# Designing a minibinder against RimM

RimM is a bacterial ribosome maturation factor, and the target here came from Flavobacteriales.

Target sequence: MEGYFQLGYIKKKHGFKGAVVLFLDTDNPSYYESINVLFVNDSDTTVLPYFISSNKKLKSNEWILNFEDVSSEEQSSRLIGKAVFLPENMLPSLNPEQFYYHEIIGYKAIDSASSGDMIVLDVIDRPLQPLIRVKNIETEKTSLIPLVDHFIKNIDKKSRMIELCAHPDLYTI

Its site combined hydrophobic strand residues (I124, L131, L144), a helical patch (H150, F151, L170) and loops bearing the acidic D25, D27 and D125. The starting binder, 80 residues long, met these surfaces with two helices and a long connecting loop.

Starting sequence: RSAANFSPREDRIIDLYDAILARVVRKYRRRNGLPEEEEEEERPRGSRGGARAYRPRGQPTEEMLDEAISRLKAELEALQ

Co-folded model of the target and the binder:
């Protein structure tokens, strides 16, 4: 979605008067607590604005929301499972050594332990230890590398490249 | 549920990481006085983490990672 980042998704209905549960897929939900509009996926390339009329924290990463003009179970049912976005300029800036997981998807990856250049397919966000999924460009073999400082040599956001120094066995298993 | 097209071998590796590395990470955090777990609902394997960033905290040591990777390799060989 051009010009937007995904904040999360509409997880389920809450009650019968149009409320929903938003899952916030972020390290810092409180950063967004003052927002008054969310953009909900309408098609592969479009989003529609939904104005927030009430917001209650259910859990650290879950809010109960009401939207203006969404007041029935039928109306809220159309939103369930949909991705929720914000304008990219609302995304907090990071230190140079930090990156958002979505940023590095599609980067070129290199590691002297690998038999050739790779591309980043995914970041698999496990609660305790995220993994980066890379594909060797020539062989198309995929590997799963723990995303830890020890295995990351360098990240160049300008050239869209990540240098790894992972345990060699991770490329053969 | 799973949005990514992981091979059966990739699925097994992810499961082994969840079993082996989770224990190693909890052990490291306990020894360093950090929270051992954060309660979150299970995420799809291909989740991209929207507005989540790489900000390492409570990472296992190189030795712990090497041991976990050796165990993972041994477990995969035993399944063949």
């Amino acid at each position: 979605m051009e010009g937007y980042f995904q904040l999360g998704y509409i997880k389920k209905k809450h009650g019968f008067k149009g409320a929903v549960v938003l899952f916030l897929d972020t390290d810092n939900p409180s950063y967004y607590e003052s927002i008054n509009v969310l953009f909900v996926n309408d098609s592969d390339t479009t989003v529609l604005p939904y104005f927030i009329s009430s917001n209650k924290k259910l859990k650290s990463n879950e809010w109960i929301l009401n939207f203006e003009d969404v007041s029935s179970e039928e109306q809220s049912s159309r939103l369930i499972g949909k991705a929720v976005f914000l304008p990219e300029n609302m995304l907090p800036s990071l230190n140079p050594e930090q990156f958002y997981y979505h940023e590095i998807i599609g980067y070129k990856a290199i590691d002297s332990a690998s038999s050739g250049d790779m591309i980043v397919l995914d970041v698999i966000d496990r609660p305790l230890q995220p993994l980066i999924r890379v594909k060797n460009i020539e062989t198309e073999k995929t590997s799963l590398i723990p995303l830890v400082d020890h295995f990351i040599k360098n990240i160049d956001k300008k050239s869209r490249m990540i240098e790894l120094c992972a345990h060699p066995d991770l490329y053969t298993i | 549920r799973s949005a990514a097209n992981f091979s059966p071998r990739e699925d097994r590796i992810i499961d082994l990481y969840d079993a082996i590395l989770a224990r190693v990470v909890r052990k490291y955090r306990r020894r360093n006085g950090l929270p051992e777990e954060e309660e979150e609902e299970e995420r799809p394997r291909g989740s991209r983490g929207g507005a989540r960033a790489y900000r390492p905290r409570g990472q296992p040591t190189e030795e712990m990672l090497d041991e976990a990777i050796s165990r993972l390799k041994a477990e995969l060989e035993a399944l063949q």

All structures and binding effects described here were computed and are not experimental findings. Substitutions always refer to the binder, and each round was compared with the best design so far.

## Round 1: A53S+L65S+L72F

Following A53S+L65S+L72F, the predicted complex was less stable. Binder S53 added a hydrogen bond to target D27 but left L94, while F72 settled against target I173. Polar S65 gave up the leucine's contact with target V148, a hydrophobic loss that may have outweighed the gains.

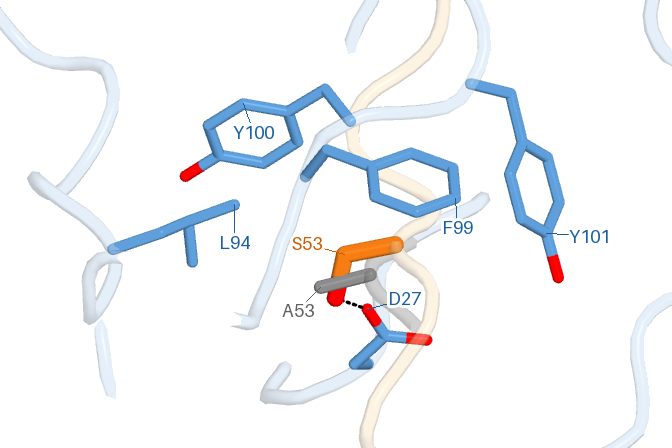
A53S beside target D27, L94 and Y100, with the old side chain gray, the new one orange and target residues blue. Dashes in these pictures mark polar contacts in a single prediction; the text goes by what most predictions agree on, which may be fewer bonds.

## Round 2: E10R+R52L+I69T

The predicted effect of E10R+R52L+I69T was strongly unfavorable. In the first helix, E10 had formed a salt bridge with target R133; arginine put like charges together instead. Loop residue L52 could not pair with the target's aspartates, and T69 in the second helix lost target F151. The blame could not be apportioned.

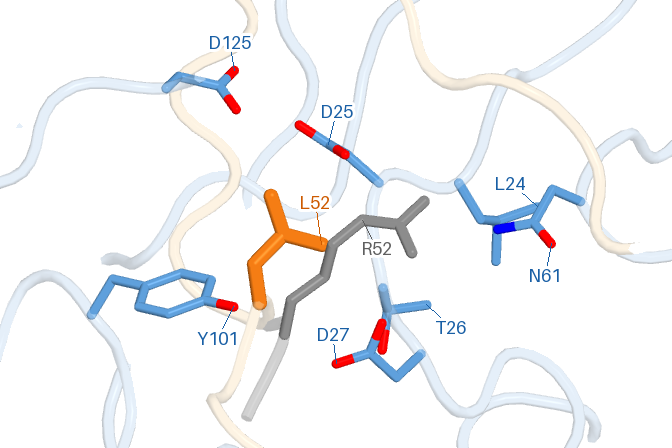
R52L near target D25, D27, Y101 and D125.

## Round 3: I14Y+E62D+D66Q

Modelled binding worsened with I14Y+E62D+D66Q. Binder Y14 and Q66 added hydrogen bonds to target R133 and H167, respectively, while the shorter D62 kept only its hydrogen bond to target H150. Binder N5 and F6 lost hold of R133, suggesting that the gains came at their neighbors' expense.

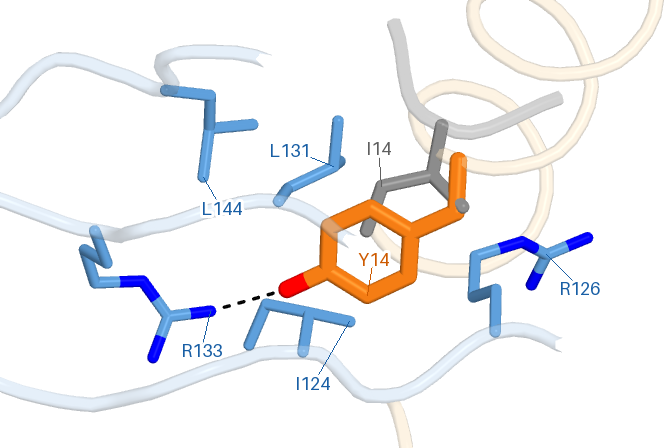
I14Y among target I124, R126, L131, R133 and L144.

## Round 4: R45D+R48Y+I69D

For the R45D+R48Y+I69D variant, predicted binding deteriorated sharply, and no reliable complex emerged. The changes removed binder R48's salt bridge to target D122 and placed a charge where I69 had met target F151 and L170. Burying a carboxylate is costly, but that explanation remained an inference.

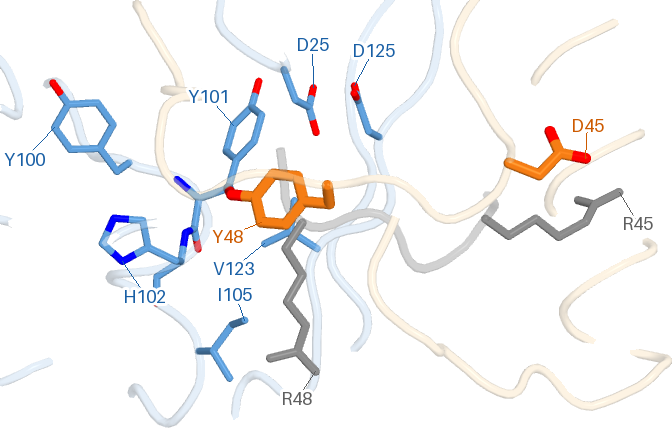
R48Y and R45D near target D25, Y101 and D125.

## Round 5: F6K+E10W+K73E

F6K+E10W+K73E rendered the binder far less potent in the model, and its position shifted. Binder K6 lost the phenylalanine's contacts with target I124 and R133, and W10 lay against target H150, having left R133. E73 forfeited the lysine's salt bridge to target D169. Both helices had apparently lost anchors.

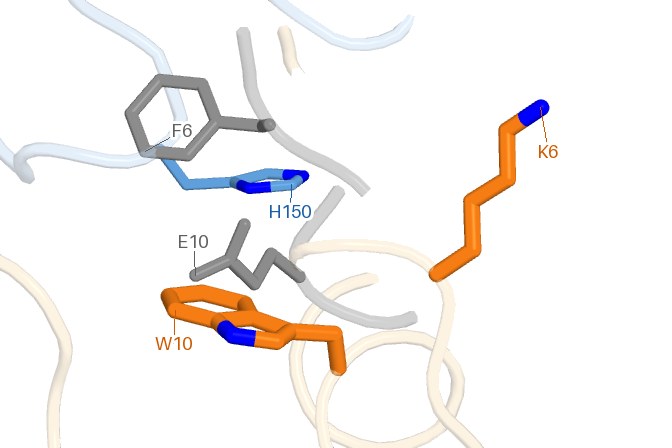
E10W and F6K with target H150, the old binder laid onto the new pose.

## Round 6: E10I+Y17M+Y54L

As a result of E10I+Y17M+Y54L, much predicted affinity was lost, and the binder could not be placed with confidence. Gone were E10's charge and two binder aromatic rings: Y17 had rested on target L131 and P146, and Y54 among target F99, Y101 and I152. Aliphatic replacements could not reproduce their side-chain hydrogen bonds.

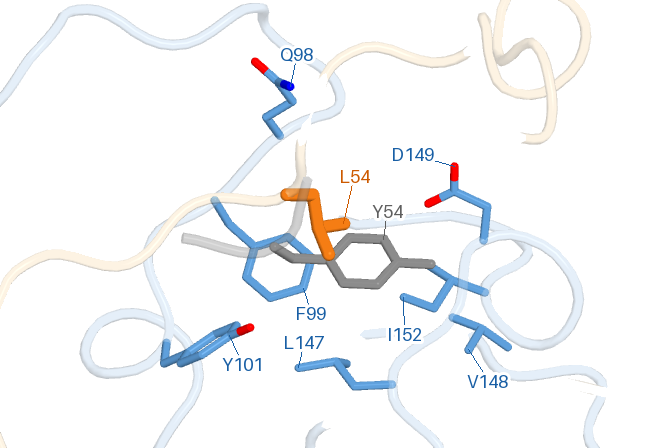
Y54L amid target F99, Y101, L147, D149 and I152.

## Round 7: R26K+S47D+D66F

After R26K+S47D+D66F, the modelled complex was about equally stable. Binder K26 preserved contact with target L128, and D47 only grazed target D25. F66 reached target F151 as well as H167, without evident net benefit.

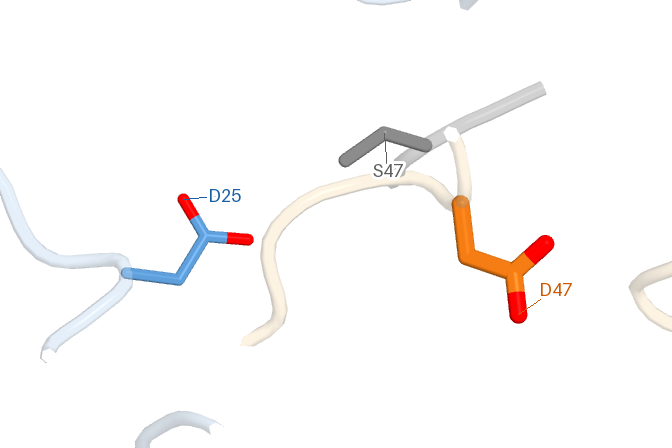
S47D near target D25.

## Round 8: A4L+E62D

The computed effect of A4L+E62D was unfavorable. Binder L4 leaned on target D122, a poor partner for a hydrocarbon, while D62 retained the glutamate's interactions with target H150. Binder A51 lost a backbone hydrogen bond to target T26, but the contacts offered no clear explanation.

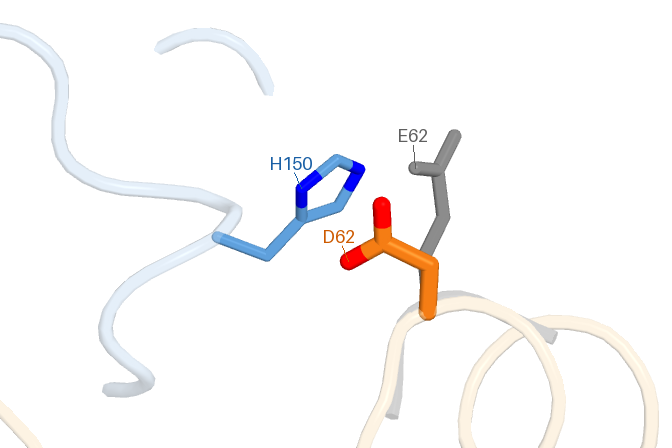
E62D beside target H150.

## Round 9: R55S+I69A

Predicted binding worsened with R55S+I69A. Loop residue S55 gained a hydrogen bond to target Q98, but A69 touched only target H167, losing F151 and L170. A methyl group probably left this hydrophobic patch underfilled.

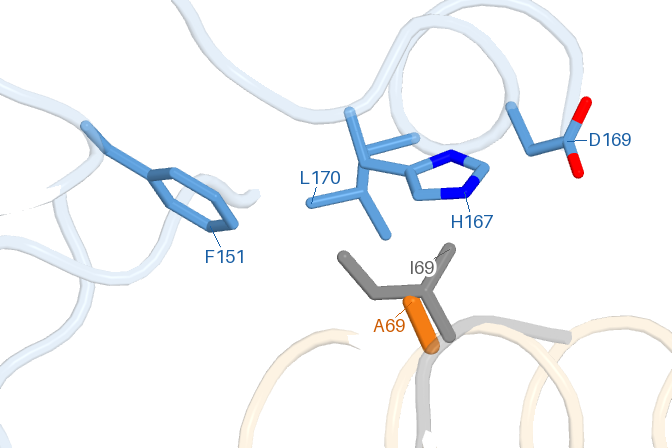
I69A facing target F151, H167 and L170.

## Round 10: R9M+R29K

For the R9M+R29K variant, predicted binding persisted essentially unchanged. Binder M9 lost the arginine's hydrogen bond to the backbone of target I173, and K29 lost a glancing contact with target L128. Both interactions appeared dispensable.

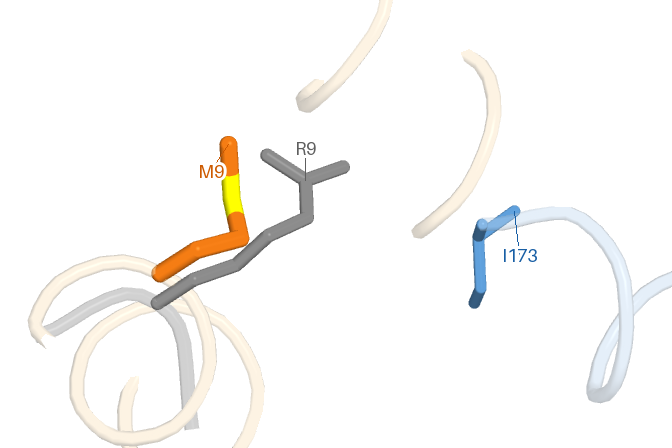
R9M near target I173.

## Round 11: I13V+R52P

I13V+R52P left predicted potency about the same, although the binder shifted. Its V13 kept target L144 but lost I173. P52 retained contact with target Y101 while surrendering the salt bridges to D25, D27 and D125. Those charge pairs therefore seemed inessential, at least in this pose, and an insufficient explanation for round 2.

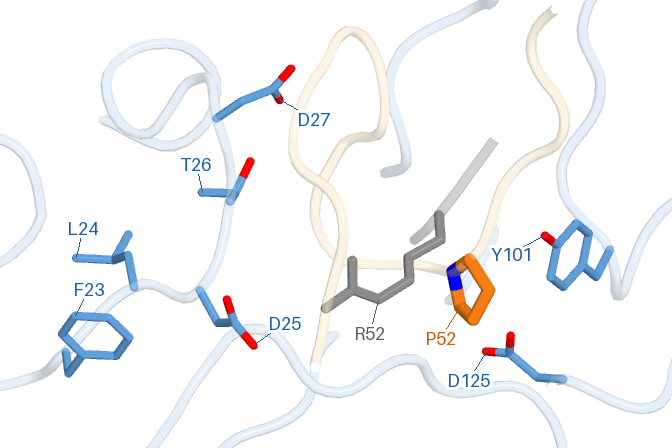
R52P near target D25, D27, Y101 and D125.

## Round 12: R26W+R29E+Y54W

With R26W+R29E+Y54W, computed affinity was neither appreciably gained nor lost. Binder W26 still met target L128, and E29 had no lasting partner. W54 stayed among target F99, Y101 and I152, exchanging hydrogen bonds with D149 for one to the L147 backbone. This pocket apparently accepted another aromatic ring.

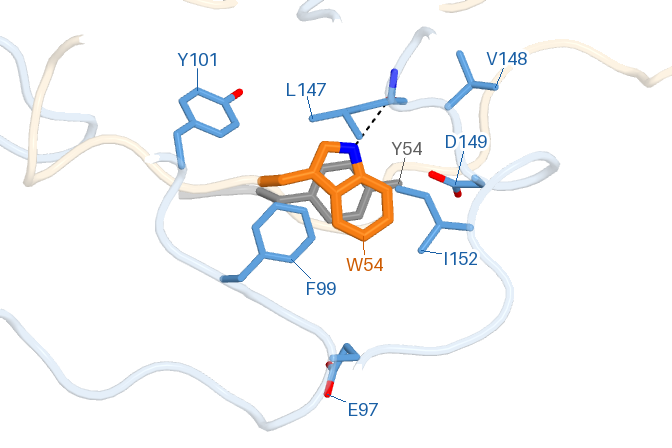
W54, from Y54W, among target F99, Y101, L147, D149 and I152.

## Round 13: R45W+R48P

Following R45W+R48P, the predicted complex was more stable, and this became the best design so far. Binder P48 traded a salt bridge with target D122 for packing against Y101 and D125, whereas W45 found no consistent partner. Nearby, binder G50 gained a backbone hydrogen bond to target Q6, and binder R43 paired with target D25. Proline may have stiffened the loop into a suitable shape, though neither substitution was tested alone.

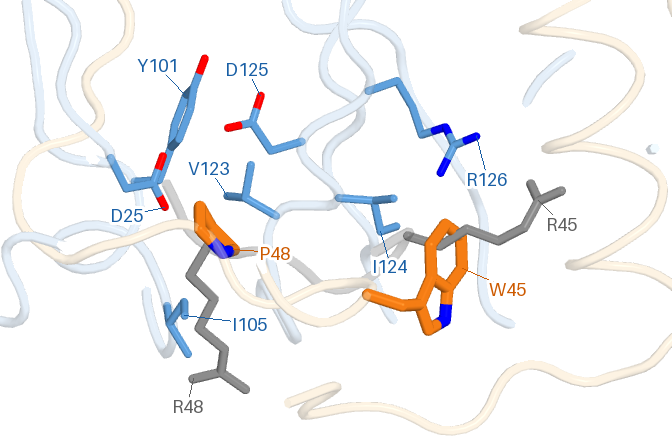
R48P and R45W near target Y101, I124, D125 and R126.

## Round 14: A22G+I69V

The modelled effect of A22G+I69V was unfavorable. Binder G22 largely withdrew from target L128, and glycine also tends to destabilize helices. V69, only one carbon smaller than isoleucine, kept target H167 and L170 but no longer reached F151.

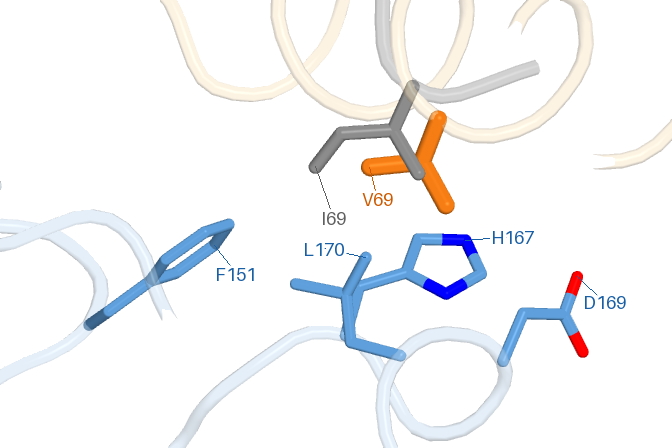
I69V facing target F151, H167 and L170.

## Round 15: Y17W+A53G+E62L

Predicted binding improved with Y17W+A53G+E62L, which was carried forward on top of R45W+R48P. Binder W17 remained on target L131 and P146, gave up L144, and now packed against Q129 and hydrogen-bonded to its backbone. G53 lost target L94 and Y100 but kept its backbone bond to D27. L62 stayed against target H150 and added a backbone hydrogen bond. The broader ring and the uncharged leucine plausibly fitted better, but their contributions could not be separated.

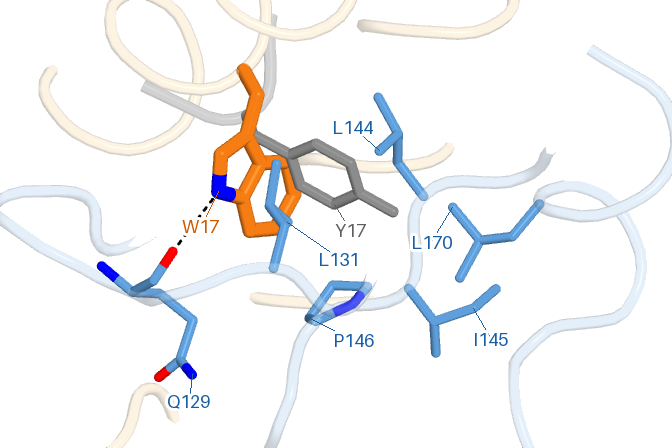
Y17W beside target Q129, L131, L144 and P146.

## Round 16: N5V+E39P+I69V

For the N5V+E39P+I69V variant, predicted binding deteriorated. Binder V5 preserved the backbone bond to target R133, and P39 gained contact with target P127. V69 again missed target F151, a loss shared by every replacement here that yielded a reliable complex.

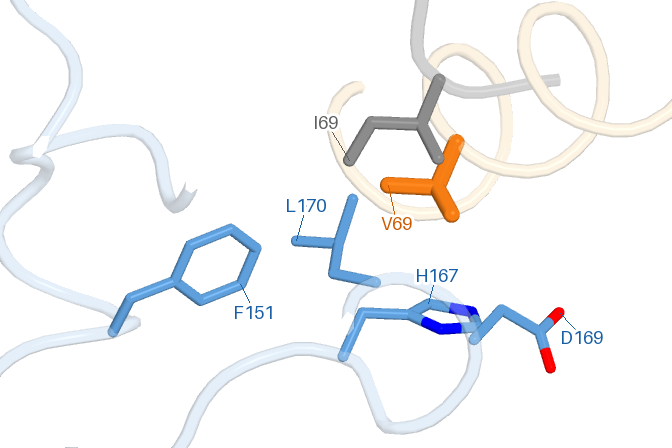
I69V near target F151, H167, D169 and L170.

## The final design

The best design overall came from round 15. It carried Y17W+R45W+R48P+A53G+E62L and was predicted to bind better than the start, with a confidently modelled interface.

Final sequence: RSAANFSPREDRIIDLWDAILARVVRKYRRRNGLPEEEEEEERPWGSPGGARGYRPRGQPTLEMLDEAISRLKAELEALQ

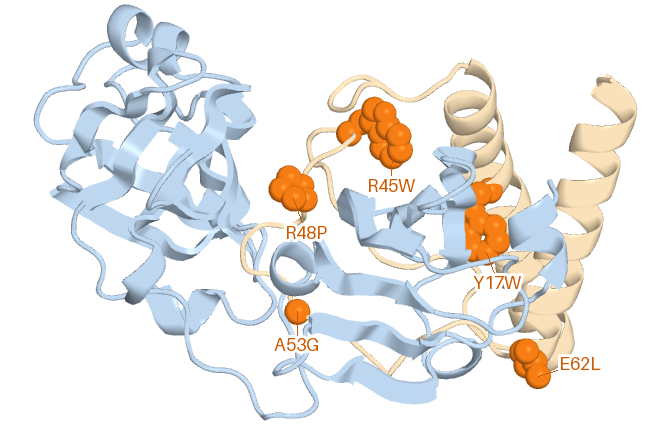
The final complex, with the target pale blue, the binder pale orange and side chains that differ from the start as orange spheres.

## What RimM wants from a binder

The predictions favored hydrophobic anchors flanked by matched charges, although every inference rested on combined substitutions. In the binder's first helix, that meant glutamate at 10 opposite target R133 and an aromatic at 17 over target L131 and P146, supported by the nearby F6 and I14. In the loop, tyrosine or tryptophan at 54 suited the pocket by target F99 and Y101, and the better designs carried proline at 48. In the second helix, the models favored isoleucine at 69 against target F151 and L170, with leucines at 62 and 65 and K73 opposite target D169.

Binder positions 9, 26 and 29 appeared tolerant. The changes to avoid, by these predictions, were smaller or polar residues at 69 and any of the tested replacements of E10; designs with aspartate at 62 also fared worse. Extra hydrogen bonds did not reliably compensate for lost hydrophobic packing.